# Nanobody variants against bacterial quercetin 2,3-dioxygenase

Target, bacterial quercetin 2,3-dioxygenase: MDHGRRAPGRRRPHGGALTVAVRVVRARERYHHQTSWLSTYWHFSFDHYHDPANVAFGPLRVFNDDTVAPGTGFPPHSHADMEIVSYVLSGTLEHRDSAGHRGRIGPGELQLMSAGTGITHAESNPSATEPVHFLQVWILPRHRGRPSRWEQRALARADRAGRLLPVVGGAGAGTLAIDQDATLFLGALDPGERVGHPLDPARRAYLFVIEGGVRLDGDELLAGDQARIDGVHGLELTSTQGTELLLLDLP

Starting nanobody (numbered sequentially, not by an antibody scheme): QVQLQESGGGLVQPGGSLRLSCAASGFTFRNSDMSWVRQAPGEGREWVSVINGKGDGKYYVDSVKGRFTIARDNVKNTLYLLMDSLKSDDTAVYYCAKRVGEGYTDEDLYWGQGTQVTVSS

Computed backbone of the complex, before any changes:
């Protein structure tokens, strides 16, 4: 029940609420929060931002687009029963937690924290001079009460060039293992390149354009734009300029 | 209506111990992360320790690990900080703090009045 500013969808003649297969949310329509140390866009209800029509998309609960000033960070706080992915676009993000983990991720690197039974952590920008820009994604786990764990991975652009590379998903080579029936893909597309993604109509897809632009169903999505997709048999994306993107395949 | 009242501070010699307490009311204590934050004269605040609602997730700043223990009593709605092996650098006012709602920024915290800890020979 999301009432964002999007092109009108076609009404469907079957029982239940009206649905729209592709719902685009433009970068400028996102909720923006600014402090002295943080500039952030919250794609769903988060913190003091409370929109009952915009709380989740399937198990996807949070998608934050954060920029943190040098030498600052989030105070220590706790999570339980949540799968938390951080992906750094520029700068460096540091993690410290109650289980004794400490790690840094830089551009092109991902971290998955499975909070499980509980973890208390701090996230900060360790640079004295450069901001950090990163995406943080929270996904409800399939199981409650698993042991907490933490893992990170570095990627080169070549690994995702011309394709949708799975980087978080089920146990297997090359992915960070998430406790949810969900796959996170990263892609780097040159102008004119096309990629497809088959999708069971019972599933959901979430597209975010990090940089550049893609065409989806006649709409061009640019950096900061997102699409929430259900009820389709697949996606076809055509890059309109040099593009970096993130795609979630969700139950 | 959130009320936080710290106690247990005082003057101790280096190597000594103190136990700080914070009586809490006006919210569901067992559902809230609770924090100890300290501030020395002329300095910014420092997050010393945080404990989750259940009490099994505990965070400590590096300078106090192994010396300080955070604990909570969810029946008495009381937060504790057990401080051992105190050093002169631990001299500060210690505050009990609670997040306002689900906020993660400094302006989203309630603070107590604070209790002074002074470590001097």
């Amino acid at each position: 029940m999301d009432h964002g500013r999007r092109a009108p969808g076609r009404r469907r003649p079957h029982g239940g609420a009206l649905t729209v297969a592709v719902r685009v949310v433009r970068a400028r329509e996102r909720y923006h929060h600014q402090t002295s140390w943080l500039s952030t866009y919250w794609h769903f209800s988060f913190d003091h931002y409370h929109d009952p029509a915009n709380v989740a998309f399937g198990p996807l609960r949070v998608f934050n687009d954060d920029t943190v000033a040098p030498g600052t960070g989030f105070p220590p706080h706790s999570h339980a029963d949540m799968e938390i992915v951080s992906y750094v676009l520029s700068g460096t993000l540091e993690h410290r937690d109650s289980a004794g983990h400490r790690g840094r991720i830089g551009p092109g690197e991902l971290q998955l924290m499975s909070a499980g039974t509980g973890i208390t952590h701090a996230e900060s920008n360790p640079s004295a001079t450069e901001p950090v820009h990163f995406l943080q994604v929270w996904i409800l786990p399939r199981h409650r009460g698993r042991p907490s764990r933490w893992e990170q991975r570095a990627l080169a652009r070549a690994d995702r060039a011309g394709r949708l590379l799975p980087v978080v998903g089920g146990a297997g080579a090359g992915t960070l293992a998430i406790d949810q029936d969900a796959t996170l893909f990263l892609g780097a597309l040159d102008p004119g390149e096309r990629v497809g993604h088959p999708l069971d109509p019972a599933r959901r897809a979430y597209l975010f354009v990090i940089e550049g632009g893609v065409r989806l169903d006649g709409d061009e999505l640019l950096a900061g734009d997102q699409a929430r997709i259900d009820g389709v048999h697949g996606l076809e994306l055509t890059s309109t300029q040099g593009t970096e993107l993130l795609l979630l395949d969700l139950p | 209506q959130v009320q936080l009242q710290e106690s247990g501070g005082g003057l101790v010699q280096p190597g000594g111990s103190l136990r700080l307490s914070c009586a809490a009311s006006g919210f569901t204590f067992r559902n809230s992360d609770m924090s100890w934050v300290r501030q020395a004269p002329g300095e910014g605040r420092e997050w010393v320790s945080v404990i989750n609602g259940k009490g099994d997730g505990k965070y400590y700043v590096d300078s106090v690990k192994g010396r300080f223990t955070i604990a909570r009593d969810n029946v008495k709605n009381t937060l504790y900080l057990l401080m051992d092996s105190l050093k002169s650098d631990d001299t500060a006012v210690y505050y009990c703090a609670k997040r306002v709602g689900e906020g993660y920024t400094d302006e989203d915290l309630y603070w107590g009045q604070g209790t002074q800890v002074t470590v001097s020979s």

All structures and binding effects here are computed rather than measured, and may be mistaken.

1. The first variant combines D33N in the binder's CDR1 with L109Y in CDR3. Asp33 rests against target Ser78 and hydrogen-bonds to its side chain and backbone, while Leu109 has no consistent target contact. Predicted binding is greatly reduced relative to the starting design. The variant cannot be placed reliably on the target. Losing the carboxylate that faces Ser78 is a plausible cause, but this variant does not separate the two replacements.

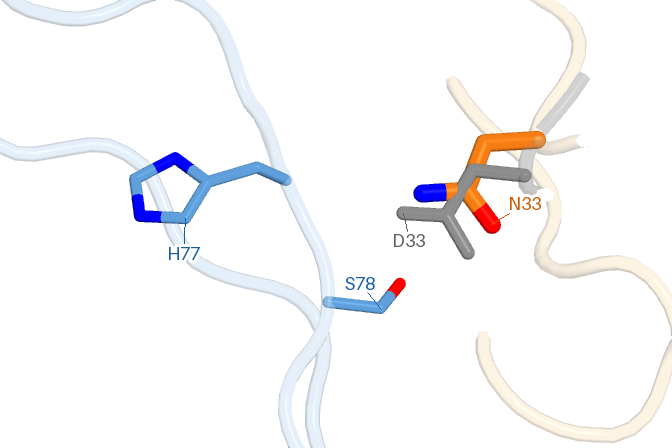
D33N beside target His77 and Ser78, with the old side chain in gray, the new one in orange and target residues in blue. Throughout, dashed lines are the polar contacts of just the one model drawn; the text goes by what most predictions agree on, which may be fewer bonds.

2. D33Q, again on the starting design, exchanges the aspartate bonded to target Ser78 for a longer, neutral amide. The variant ranks far lower, and its binding position is uncertain. Glutamine can form hydrogen bonds, but probably lacks the charge and reach that suit this serine.

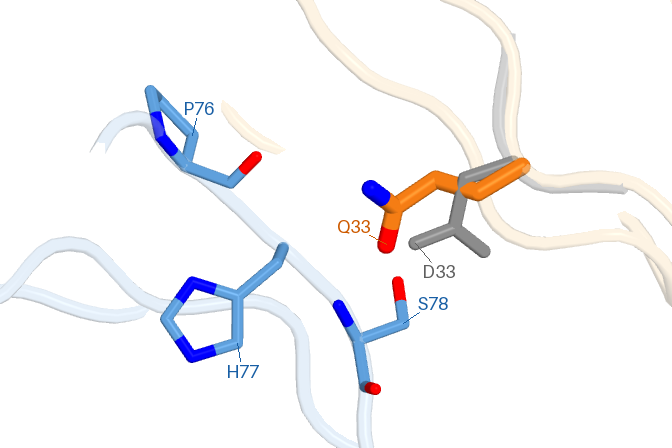
D33Q overlaid on the earlier design's pose, with target Pro76, His77 and Ser78.

3. R99E reverses the charge of a CDR3 residue that only grazes target His77. This variant is predicted to bind much worse than the start. No dependable complex emerges, and so light a contact does not explain the loss. Arg99 may instead support the loop's shape or the local charge balance.

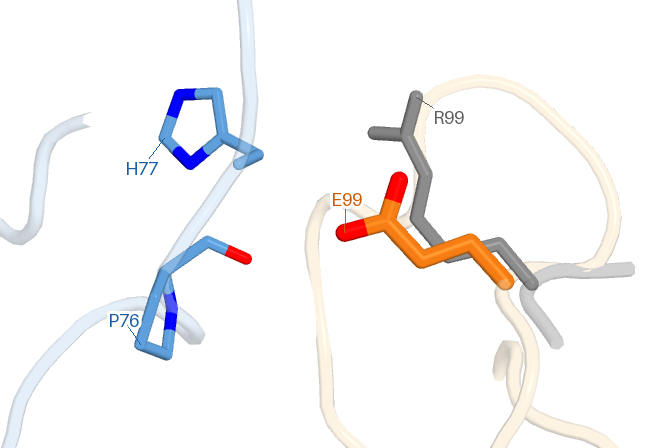
R99E shown with target Pro76 and His77.

4. G57T adds a small, branched side chain in CDR2, where glycine brushes target Ser98 and Thr120. Predicted binding is improved, making this the best design so far. Thr57 lies against target Gly118 and Ile119 and hydrogen-bonds to Thr120, while binder Tyr104 gains contact with target His79. Threonine likely fills space that glycine leaves empty, with its hydroxyl meeting a polar partner.

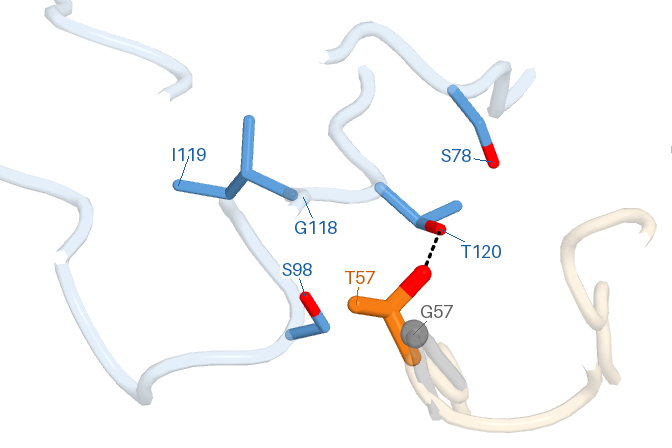
G57T among target Ser78, Ser98, Gly118, Ile119 and Thr120.

5. With G57T carried forward, D33H puts an imidazole ring in place of the carboxylate bonded to target Ser78. The result is far inferior by the score and has no well-defined binding mode. Histidine is bulkier and has no negative charge, so it probably cannot reproduce the aspartate's hydrogen bonds.

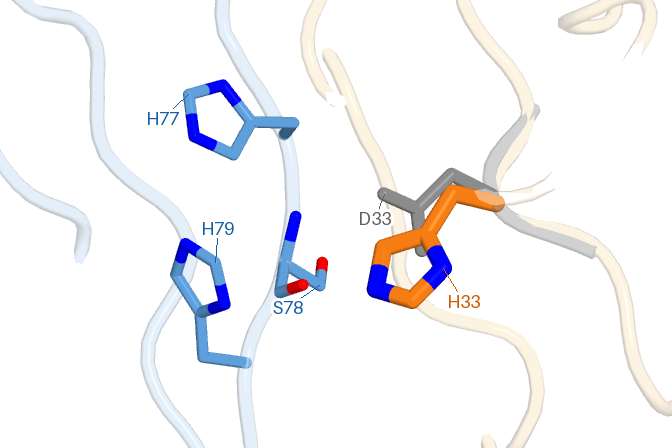
D33H superimposed on the earlier design's pose, near target His77, Ser78 and His79.

6. N52E in CDR2 and T105W in CDR3 are made together on the G57T design. Asn52 lightly touches target Ser78 and Thr120, and Thr105 sits against target Trp37. The pair ranks much lower. Its placement is too uncertain for new contacts to be read, and the added charge, the large indole or both could be responsible.

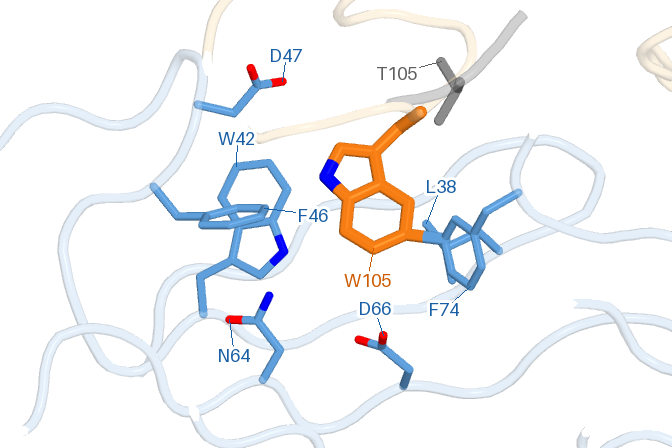
T105W with nearby target residues, including Leu38, Trp42, Phe46 and Asp47.

7. D33S shortens the binder's partner for target Ser78 to a small hydroxyl side chain. Compared with the G57T design, predicted binding is sharply reduced, and no reliable pose is found. Because a smaller residue fares poorly too, crowding alone is unlikely to explain the losses at position 33.

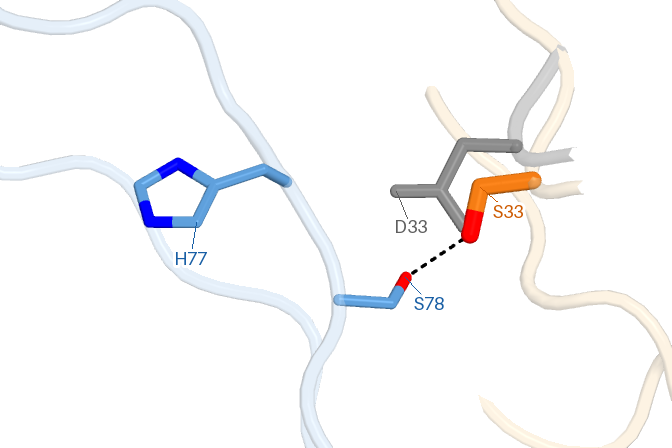
D33S next to target His77 and Ser78.

8. Y59H in CDR2 is paired with D108K in CDR3. Tyr59 lies across target Pro76, Arg96, Thr120 and Ala122, while Asp108 sits near the similarly charged target Asp47. The variant is predicted to bind far worse than the G57T design, and its position on the target is unresolved. Lysine could in principle relieve the repulsion, while histidine offers less packing surface than tyrosine, but neither effect is isolated here.

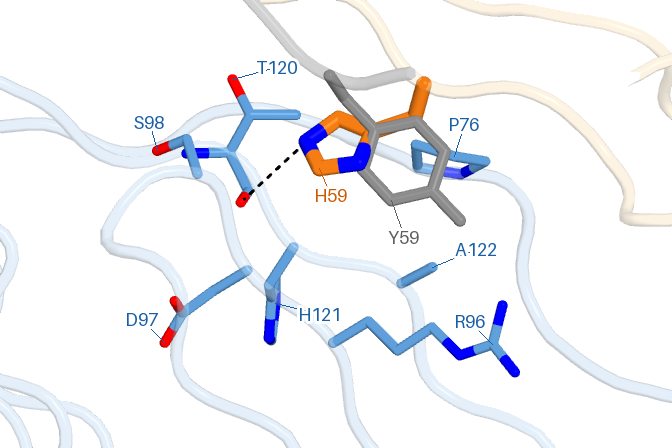
Y59H with surrounding target residues, including Pro76, Arg96, Thr120 and Ala122.

9. D106F places an aromatic ring in CDR3, where aspartate makes only glancing contact with target Trp37 and Pro75. The variant ranks higher, so the best design so far now carries G57T and D106F. Phe106 packs against target Pro75 and His77, and binder Glu107 gains a hydrogen bond to target His33. The proline and histidine rings probably suit a nonpolar face better than a carboxylate, which is costly to take out of water.

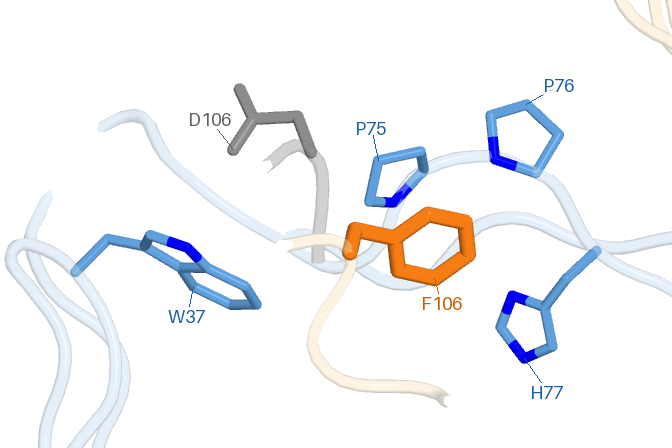
D106F alongside target Trp37, Pro75, Pro76 and His77.

10. N52T and K58T introduce threonines into CDR2. Asn52 skims target Ser78 and Thr120, and Lys58 just reaches target Ser98. By the score, this variant is greatly inferior to the best design so far. It has no trustworthy pose, and the faint original contacts do not account for the drop. Both variants that replace Asn52 fare poorly, which could reflect a role in shaping the loop, but each carries another replacement.

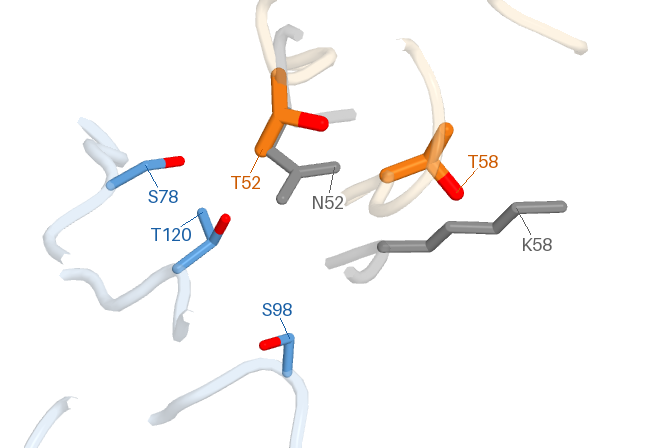
N52T and K58T with target Ser78, Ser98 and Thr120.

11. D33H is now made on the design carrying G57T and D106F, in which Asp33 still hydrogen-bonds to target Ser78. Predicted binding is reduced by a wide margin, with no clear binding mode. The packing added by Phe106 apparently cannot compensate for losing the aspartate.

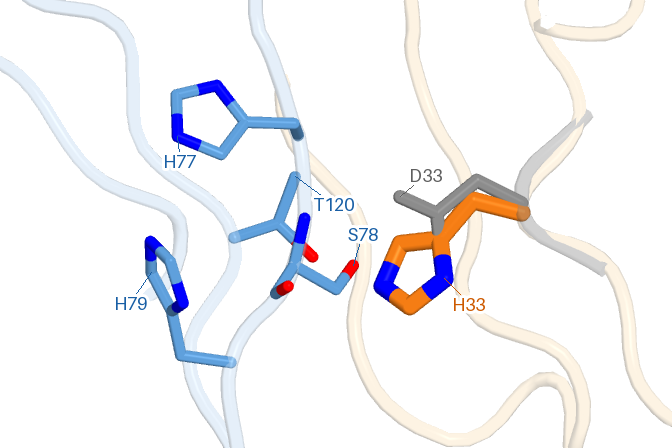
D33H laid onto the earlier design's pose, with target His77, Ser78, His79 and Thr120.

12. K54V and D56N remove opposite charges from CDR2. Lys54 has marginal contact with target Thr117, and Asp56 has no persistent target partner. The variant is predicted to bind better, and both replacements join the best design so far. Asn56 hydrogen-bonds to the backbone of target Thr117, Val54 makes no lasting contact, and binder Thr57 renews its packing against target Ile119. An amide can donate a hydrogen bond where a carboxylate cannot, which may help, although the gain cannot be assigned to either replacement alone.

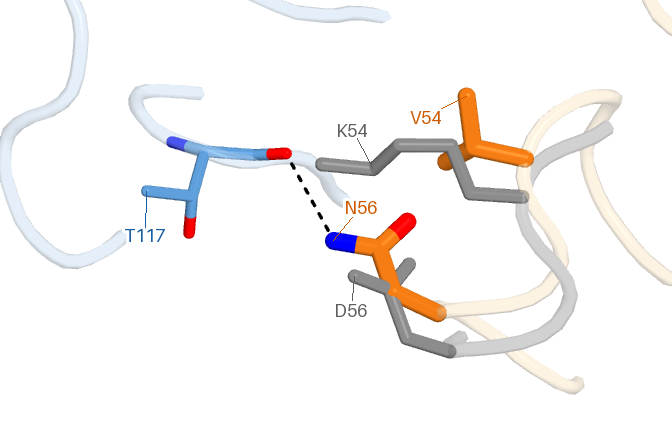
K54V and D56N near target Thr117.

13. D33N, made alone on this updated design, keeps the shape of the residue bonded to target Ser78 but removes its charge. It ranks far lower. Asn33 only brushes Ser78, and the hydrogen bonds are gone. Together with the glutamine, histidine and serine variants, this suggests that the site favors a charged acceptor for the serine's hydroxyl and backbone NH.

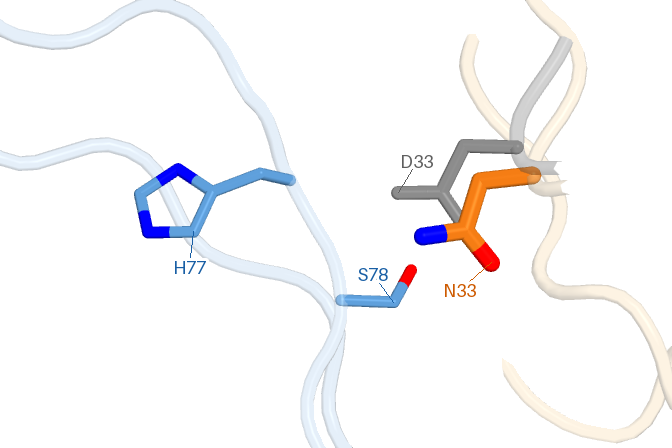
D33N shown with target His77 and Ser78.

14. Y104R exchanges an aromatic CDR3 residue for a flexible, positive one. Tyr104 nestles among target Phe46, His77, His79 and Trp138, and its backbone hydrogen-bonds to target Asp47. The variant is predicted to bind much worse than the best design so far. Arg104 forms a salt bridge with target Asp66, hydrogen-bonds to Gln136 and lies against Phe74 and His77, while binder Arg99 also packs against His77. These new interactions seemingly cannot make up for losing a ring from an aromatic pocket.

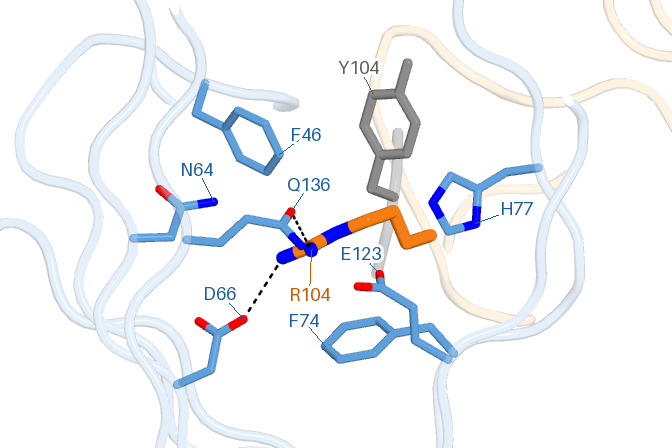
Y104R among target residues including Phe46, Asp66, Phe74, His77 and Gln136.

The best design overall is variant 12, which carries K54V, D56N, G57T and D106F. It ranks far higher than the start, and its interface is predicted with confidence.

Final sequence: QVQLQESGGGLVQPGGSLRLSCAASGFTFRNSDMSWVRQAPGEGREWVSVINGVGNTKYYVDSVKGRFTIARDNVKNTLYLLMDSLKSDDTAVYYCAKRVGEGYTFEDLYWGQGTQVTVSS

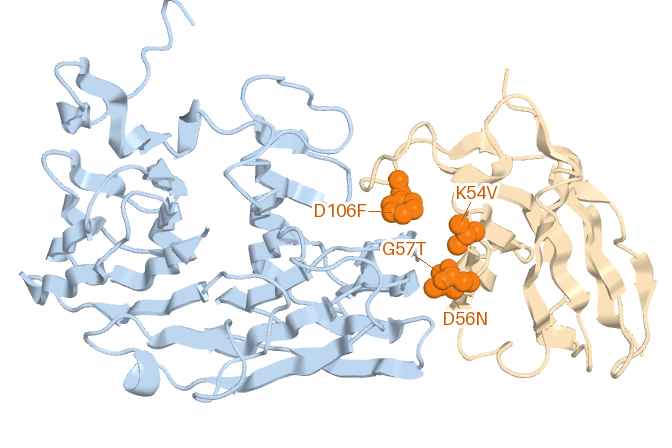
The whole final complex, with the target in pale blue, the binder in pale orange and side chains that differ from the start as orange spheres.

The predictions favor a binder that holds the target's Pro75 to His79 stretch with both polar and aromatic groups. That means aspartate at binder position 33 for target Ser78, tyrosine at 104 for the pocket lined by Phe46, His77, His79 and Trp138, and phenylalanine at 106 against Pro75 and His77. Binder Trp47, Val50 and Tyr59 cover target Pro76, though none is varied alone.

Along target Thr117 to Thr120, the predictions favor small, neutral polar side chains: threonine at binder position 57, and asparagine at 56, tested only alongside Val54. The modelled interface also includes a salt bridge from binder Asp62 to target Arg96, and hydrogen bonds from binder Thr105 and Glu107 to target Asp47 and His33, respectively.

The predictions disfavor asparagine, glutamine, histidine or serine at binder position 33, arginine at 104, and glutamate at 99, even though Arg99 hardly contacts the target. The pairs N52E with T105W, Y59H with D108K, and N52T with K58T also rank far lower, although the share of each replacement is unknown.